A glutamate juts from a helical face of the target, the Hpt domain-containing protein from Aliiroseovarius, with leucines and other acidic side chains nearby. The binder set against this face is a nanobody, numbered sequentially along its chain rather than by an antibody scheme. Nothing here is measured in a lab: the structures are predicted, and each effect is judged by the prediction's interface score.

Target: MESTDHTALNDAIISIQAKYLRSLDQHLEHFSNLLTCIDTDQEAAHAIVKIKERAHRIYGLAGTIGLEQLGENAKQVEITAAKLDQATTKSRAQSEELASLVEGLLDYIKDLQHSYLGPSDLLP

Starting nanobody: QVQLVESGGGSVQAGGSLRLSCAASGSISSFRIMGWYRQAPGKQRELVAAIFRSGYIYYADFVKGRFTISRDNAKNTVYLQMNSLKPEDTAVYYCKANRPSPDEEELYEHYWGQGTQVTVSS

Folding the sequences together gives this model.
């Protein structure tokens, strides 16, 4: 078994993962804004749909590039948002569960960025 | 039922610093989100920074590392430390907080402060 082949492949995967993680800054911003909206009757339904859609995009790619836990966290956000989107009445318990999962996803993304990117590439 | 009172605004030269405080009349540990918005003359109110109950912190892109939000649960106060101020930071700064209503299971309470003026001269 050739260790050189595994090293070159690993470097390529890490480079793809780092590029993807850097691209997630827009998701951090949009999710944060959507979280401010889910407490508001007029904006909550729209925010829940947008949370579902953005979480779906993260889930759809993260696993294919080897970021499996990121994908799983995004999947839980998507499932919870979809359930709340379909509910006849949006209960506060479900809204708080969704908000907590989104906040956890955002914290996890920041942790991954810290692990994969240099300090100069990170925002506060 | 909860009052938010901002303080620490004022006039400062460009490059200077100010620290805004938002004191709540009750416990801030129950709030899901606390944050700072600003509104310059003729512009829409915009989110500057927010602290979520989980500890997640958001900063708007225009902050660029110049501002730091923090909270002190013992004093029921949220702070915005503003460094390297620019004339374009001139605005009224508002504290905002959201929490689940203690009286209505499916509702949230939204509280705004009265605002504090920040003026940055060149």
């Amino acid at each position: 078994m050739e260790s050189t082949d595994h090293t070159a492949l690993n470097d390529a995967i890490i480079s793809i993962q780092a590029k993807y993680l850097r691209s997630l800054d827009q998701h951090l911003e949009h999710f944060s804004n959507l979280l401010t909206c889910i407490d508001t009757d007029q904006e909550a339904a729209h925010a829940i749909v947008k949370i579902k859609e953005r979480a779906h995009r993260i889930y759809g790619l993260a696993g294919t590039i080897g970021l499996e836990q990121l994908g799983e966290n995004a999947k839980q956000v998507e499932i919870t948002a979809a359930k709340l989107d379909q509910a006849t009445t949006k209960s506060r318990a479900q809204s708080e569960e969704l908000a907590s999962l989104v906040e956890g996803l955002l914290d996890y993304i920041k942790d991954l960025q810290h692990s994969y990117l240099g300090p100069s590439d990170l925002l506060p | 039922q909860v009052q938010l009172v901002e303080s620490g605004g004022g006039s400062v030269q460009a490059g200077g610093s100010l620290r805004l405080s938002c004191a709540a009349s009750g416990s801030i540990s129950s709030f899901r989100i606390m944050g700072w918005y600003r509104q310059a003359p003729g512009k829409q109110r915009e989110l500057v920074a927010a602290i979520f109950r989980s500890g997640y912190i958001y900063y708007a892109d225009f902050v660029k590392g110049r501002f730091t939000i923090s909270r002190d649960n013992a004093k029921n106060t949220v702070y915005l430390q503003m460094n390297s101020l620019k004339p374009e930071d001139t605005a009224v700064y508002y504290c905002k907080a959201n929490r689940p209503s203690p009286d209505e299971e499916e509702l949230y309470e939204h509280y705004w402060g009265q605002g504090t003026q920040v003026t940055v001269s060149s």

That glutamate is the target's Glu103. All mutations are in the nanobody, and each mutant is made from and compared with the working design, the best so far.

## Met34Ile + Glu105Gly

Met34 in CDR1 has no steady target contact, while the backbone of Glu105 in CDR3 hydrogen-bonds to target Arg92. The mutant is superior by the score and becomes the working design. Neither new residue holds a contact, but neighbouring Leu107 now meets target Asp41 and Arg92. Glycine may let the loop resettle, though the two mutations cannot be separated.

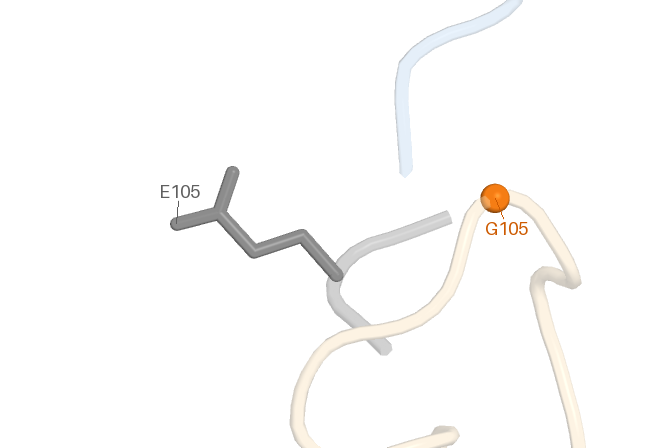
Glu105Gly, with the old binder laid onto the new pose, the old side chain gray, the new residue orange and no target residue (blue in the close-ups) near enough to draw. In every panel, a dashed line is a polar contact in that particular model; the text goes by what most predictions agree on, which may be fewer bonds.

## Arg32Tyr

Arg32 in CDR1 bridges to target Asp39 and Glu103, hydrogen-bonds to the Leu35 backbone and rests on Ala99. By the score, tyrosine is far inferior. No reliable pose emerges, plausibly because a neutral ring cannot replace the salt bridges in this arrangement.

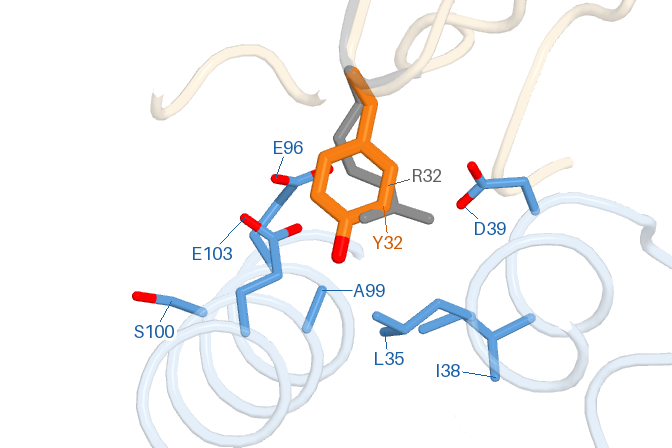
Arg32Tyr laid onto the earlier pose, with target Leu35, Asp39, Glu96 and Glu103.

## Tyr58Lys

Tyr58 in CDR2 lies against target Glu29 and Ser32. Lysine proves superior by the score and is carried forward. It keeps the Ser32 contact, forms a salt bridge with Glu29 and hydrogen-bonds to Asn33. A flexible cation probably suits this acidic, polar patch better than a ring.

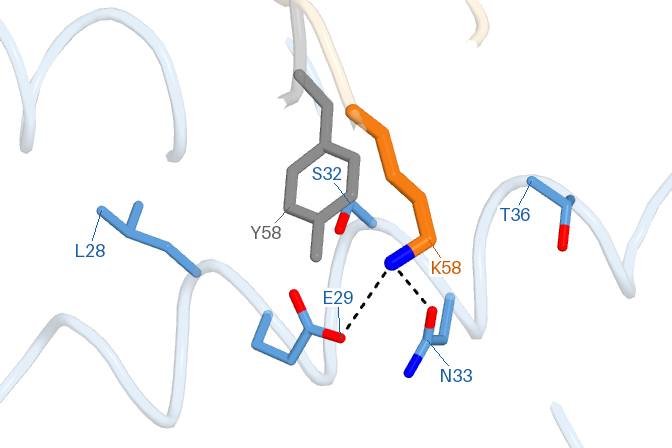
Tyr58Lys with target Glu29, Ser32 and Asn33.

## Arg32Asn

Arg32 now pairs with target Asp39, Glu96 and Glu103, and also touches Ile38. This mutant comes out far inferior by the score. Its placement is uncertain; asparagine is presumably too short, as well as uncharged, to span those carboxylates.

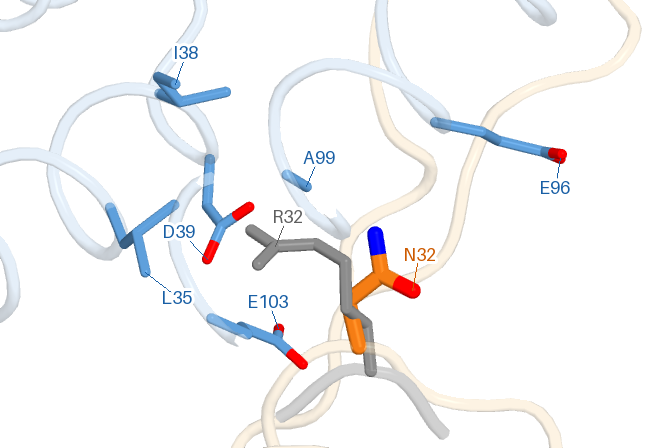
Arg32Asn with target Asp39, Glu96 and Glu103.

## Arg32Lys + Pro102Ile

Arg32 sits among the same acids, and the backbone of Pro102 in CDR3 hydrogen-bonds to target Arg92. The pair is far inferior by the score, with no dependable pose. Lysine keeps the charge but lacks arginine's broad hydrogen-bonding head; losing proline's stiffness could equally be responsible.

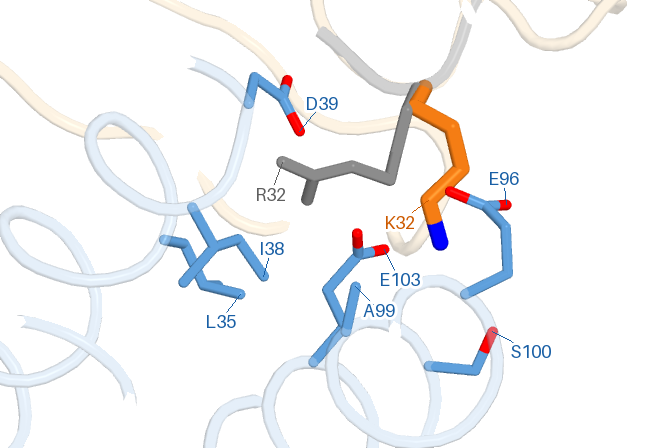
Arg32Lys laid onto the earlier pose, with target Asp39, Glu96 and Glu103.

## Arg53Ser + Ser101Ala

Arg53 in CDR2 forms a salt bridge with target Glu96, and the backbone of Ser101 in CDR3 bonds to target Arg92. The score ranks this mutant as far inferior. Ala101 keeps the backbone bond, but Ser53 only grazes target Glu103, and Ser54 loses its bond to target Asp107. The missing salt bridge may matter in this pose, though neither mutation is tested alone.

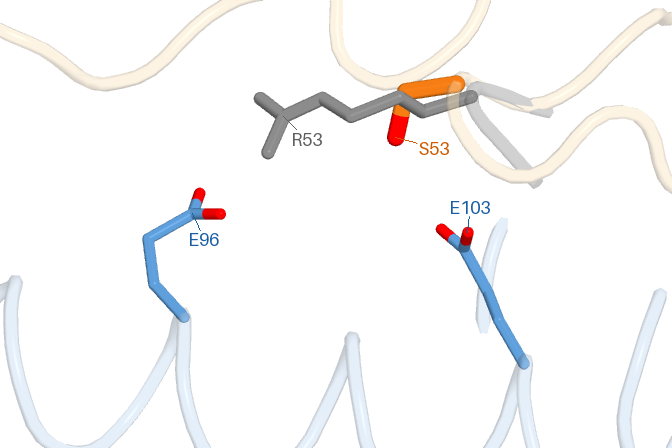
Arg53Ser with target Glu96 and Glu103.

## Tyr56Arg + Pro100Gly + Ser101Arg + Tyr108His

Tyr56 in CDR2 leans on target Leu106 and Lys110. In CDR3, Pro100 touches target Arg92 and Glu96, Ser101 bonds to Arg92, and Tyr108 meets Asp39, Ser95 and Glu96. Together the mutations are far inferior by the score, and the model finds no convincing pose. Arginines placed near the target's Lys110 and Arg92 could be repelled, but no single mutation can be blamed.

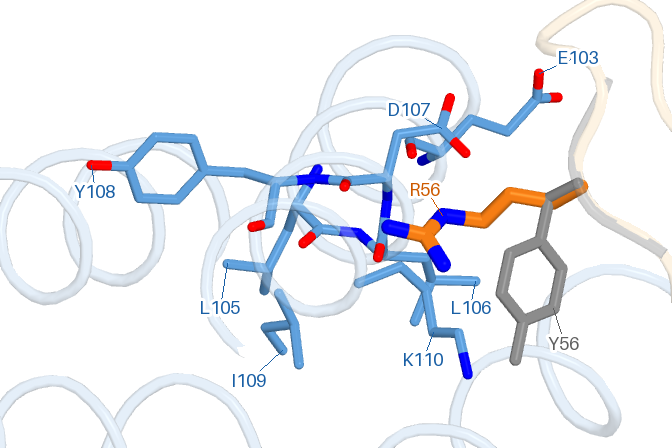
Tyr56Arg laid onto the earlier pose, with target Leu106, Asp107 and Lys110.

## Ile33Ala

Ile33 in CDR1 packs against target Thr36. Trimming it gives a mutant far inferior by the score. The complex is no longer placed with confidence, which suggests that the branched side chain fills space at the interface or supports its own loop.

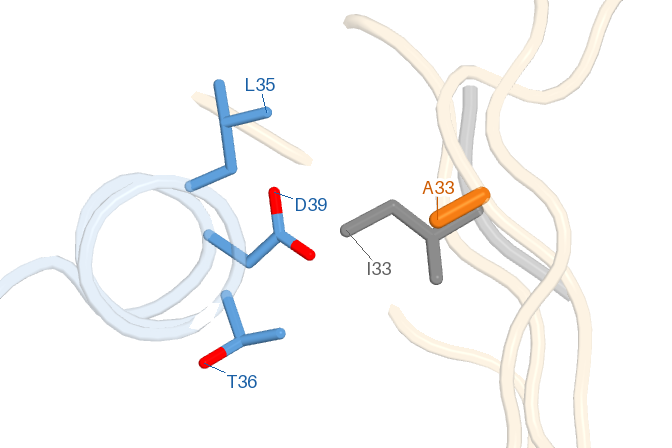
Ile33Ala with target Leu35, Thr36 and Asp39.

## Arg53Ser + Ser101Ala + Glu104Gly + Glu106Gly

Arg53 and Ser101 still engage target Glu96 and Arg92. In CDR3, Glu104 just brushes target Arg92, and Glu106 sits near the like-charged target Asp41. This combination is superior by the score and becomes the working design.

The pose shifts. Gly104 pairs backbone to backbone with target Lys90, the Gly106 backbone bonds to target Asp41 and Ser95, and Ser53 hydrogen-bonds to target Glu103. Ala101 makes little contact, and Ile33 moves from target Thr36 to Leu35. Since the first two mutations fared badly by themselves, the glycines together make the difference, probably by removing repulsion and letting the main chain approach.

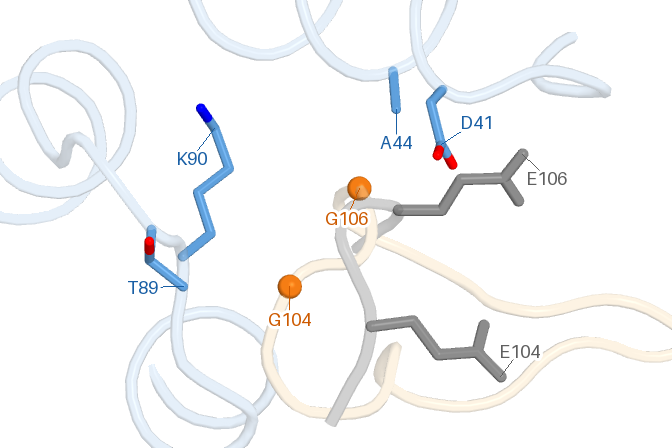
Glu106Gly and Glu104Gly, with the old binder laid onto the new pose, beside target Asp41, Ala44, Thr89 and Lys90.

## Arg32Leu

In the shifted pose, Arg32 touches target Ser100 and bridges to Glu103. Leucine is far inferior by the score. No trustworthy pose results, so this design seems still to depend on a cation near Glu103.

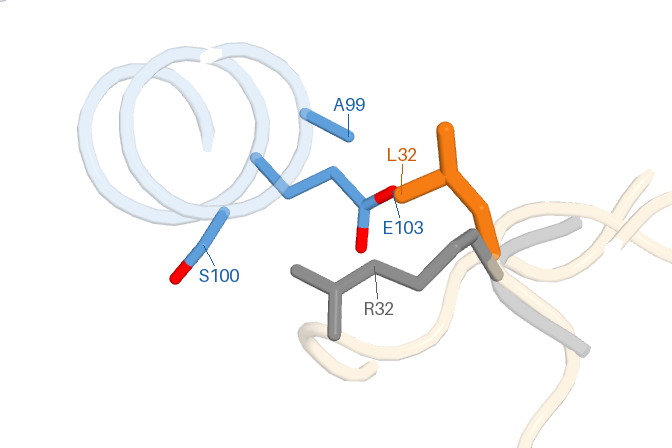
Arg32Leu laid onto the earlier pose, with target Ala99, Ser100 and Glu103.

## Ser54Lys + Tyr108Phe

Ser54 in CDR2 touches target Glu103 and hydrogen-bonds to Asp107, while Tyr108 lies on target Leu35, Ile38 and Ala99. By the score the mutant is superior, and both mutations are kept. Lys54 hydrogen-bonds to target Ser100 and lies along Glu103, bonding to it through the backbone. Phe108 retains the tyrosine's contacts. Added positive charge in an acidic region and a wholly nonpolar ring on a hydrophobic patch are both plausible contributors.

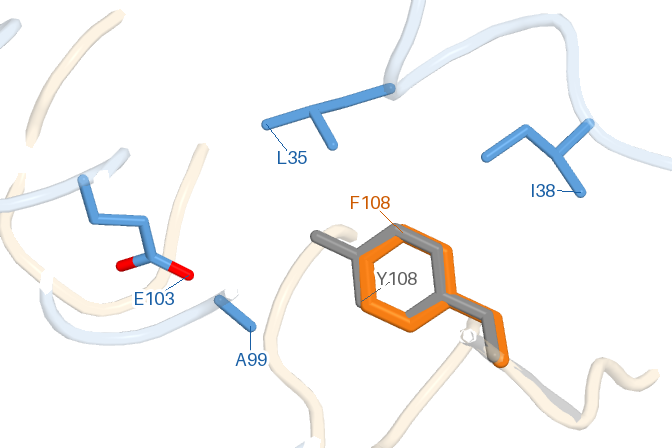
Tyr108Phe with target Leu35, Ile38, Ala99 and Glu103.

## Arg32Leu + Pro102Asp

Arg32 now bridges to target Glu96 and Glu103 and rests on Ala99 and Ser100; Pro102 scarcely reaches target Lys90 and Arg92. The result is inferior by the score, though a pose survives. Leu32 keeps only Ala99, and Asp102 gains a salt bridge with target Arg92. That pairing evidently brings no net gain, and the nanobody's Phe52 and Tyr56 lose contact with target Leu106 and Leu28, respectively.

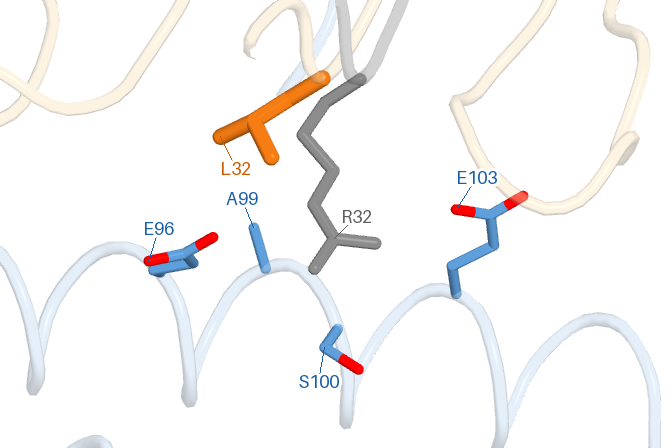
Arg32Leu with target Glu96, Ala99, Ser100 and Glu103.

## Ile28Val + Arg32Leu

Ile28 in CDR1 has no lasting target contact, and Arg32 holds the same two salt bridges. The score is essentially unchanged, so the working design stays. Val28 makes no steady contact either, Leu32 rests on target Ala99, and the backbones of Gly55 and Tyr56 bond to target Glu103. Arginine is thus replaceable here, unlike earlier. Lys54 may now supply the needed charge, although Phe108 or Val28 could also contribute.

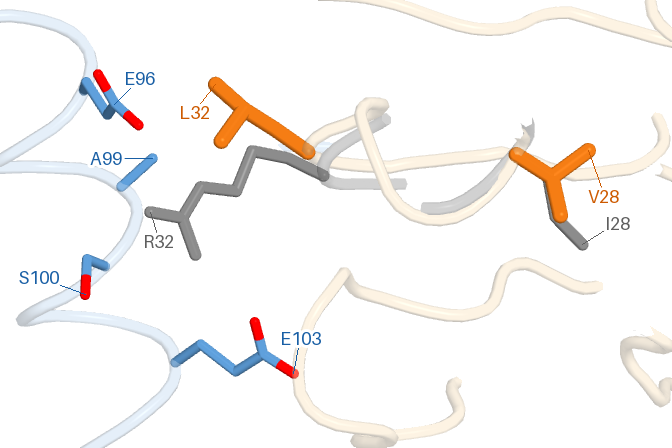
Arg32Leu and Ile28Val, with target Glu96, Ala99, Ser100 and Glu103.

## Lys54Tyr

Lys54 engages target Ser100 and Glu103. With tyrosine, the mutant is far inferior by the score and has no well-defined pose. Serine was tolerated here, so lost charge alone is an unlikely explanation; the rigid ring may crowd the helix.

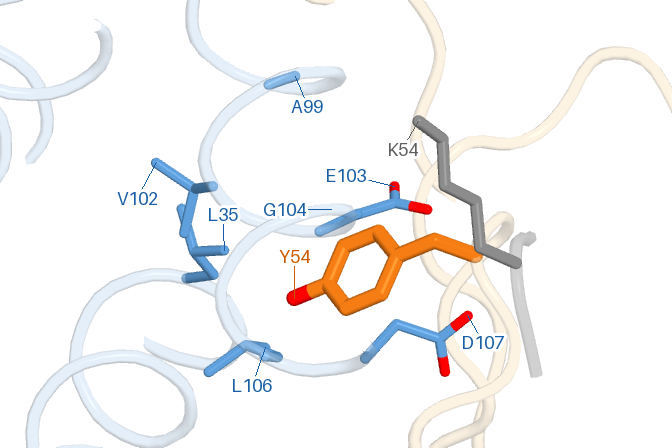
Lys54Tyr laid onto the earlier pose, with target Ala99, Glu103 and Asp107.

## Leu107Arg + Phe108Val

Leu107 in CDR3 touches target Ser95, and Phe108 covers target Leu35, Ile38 and Ala99. These mutations are far inferior by the score, leaving the placement unresolved. Valine may underfill the patch, or arginine may fit poorly beside it.

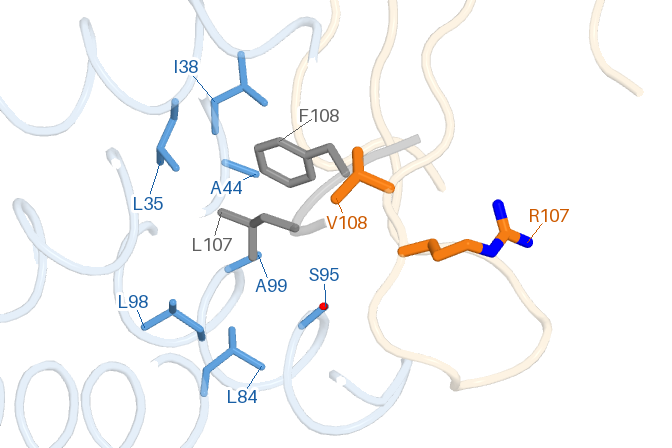
Phe108Val and Leu107Arg, with target Leu35, Ile38, Ser95 and Ala99.

## What the target wants

The best design overall carries Met34Ile + Arg53Ser + Ser54Lys + Tyr58Lys + Ser101Ala + Glu104Gly + Glu105Gly + Glu106Gly + Tyr108Phe. It is far superior to the start by the score, with a confidently predicted interface.

Final nanobody: QVQLVESGGGSVQAGGSLRLSCAASGSISSFRIIGWYRQAPGKQRELVAAIFSKGYIKYADFVKGRFTISRDNAKNTVYLQMNSLKPEDTAVYYCKANRPAPDGGGLFEHYWGQGTQVTVSS

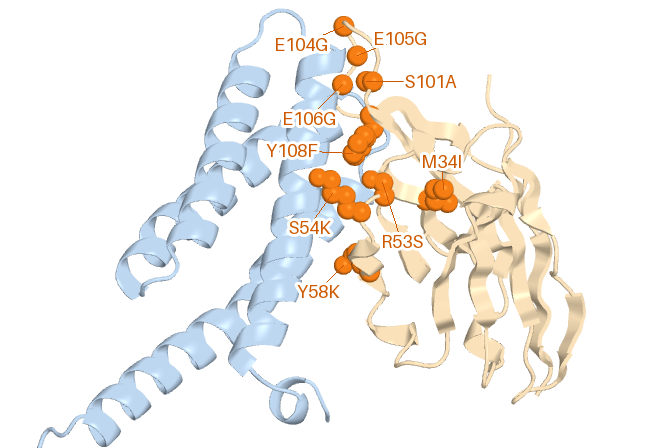
The final complex, with the target pale blue, the binder pale orange and side chains that differ from the start as orange spheres.

The predictions favor cations facing the target's acids: Lys58 at Glu29, and Arg32 and Lys54 around Glu96 and Glu103, with Ser53 adding a hydrogen bond. They favor nonpolar bulk around target Leu35 and Leu106, supplied by the nanobody's Ile33, Phe52, Tyr56 and Phe108. In CDR3 they favor glycines at 104 to 106, which appear to let the backbone meet target Asp41, Lys90 and Ser95.

They argue against an acid facing target Asp41, tyrosine at nanobody position 54, and shrinking Ile33 or, less certainly, Phe108. Arg32 is best kept, since its replacement breaks even only in one late combination.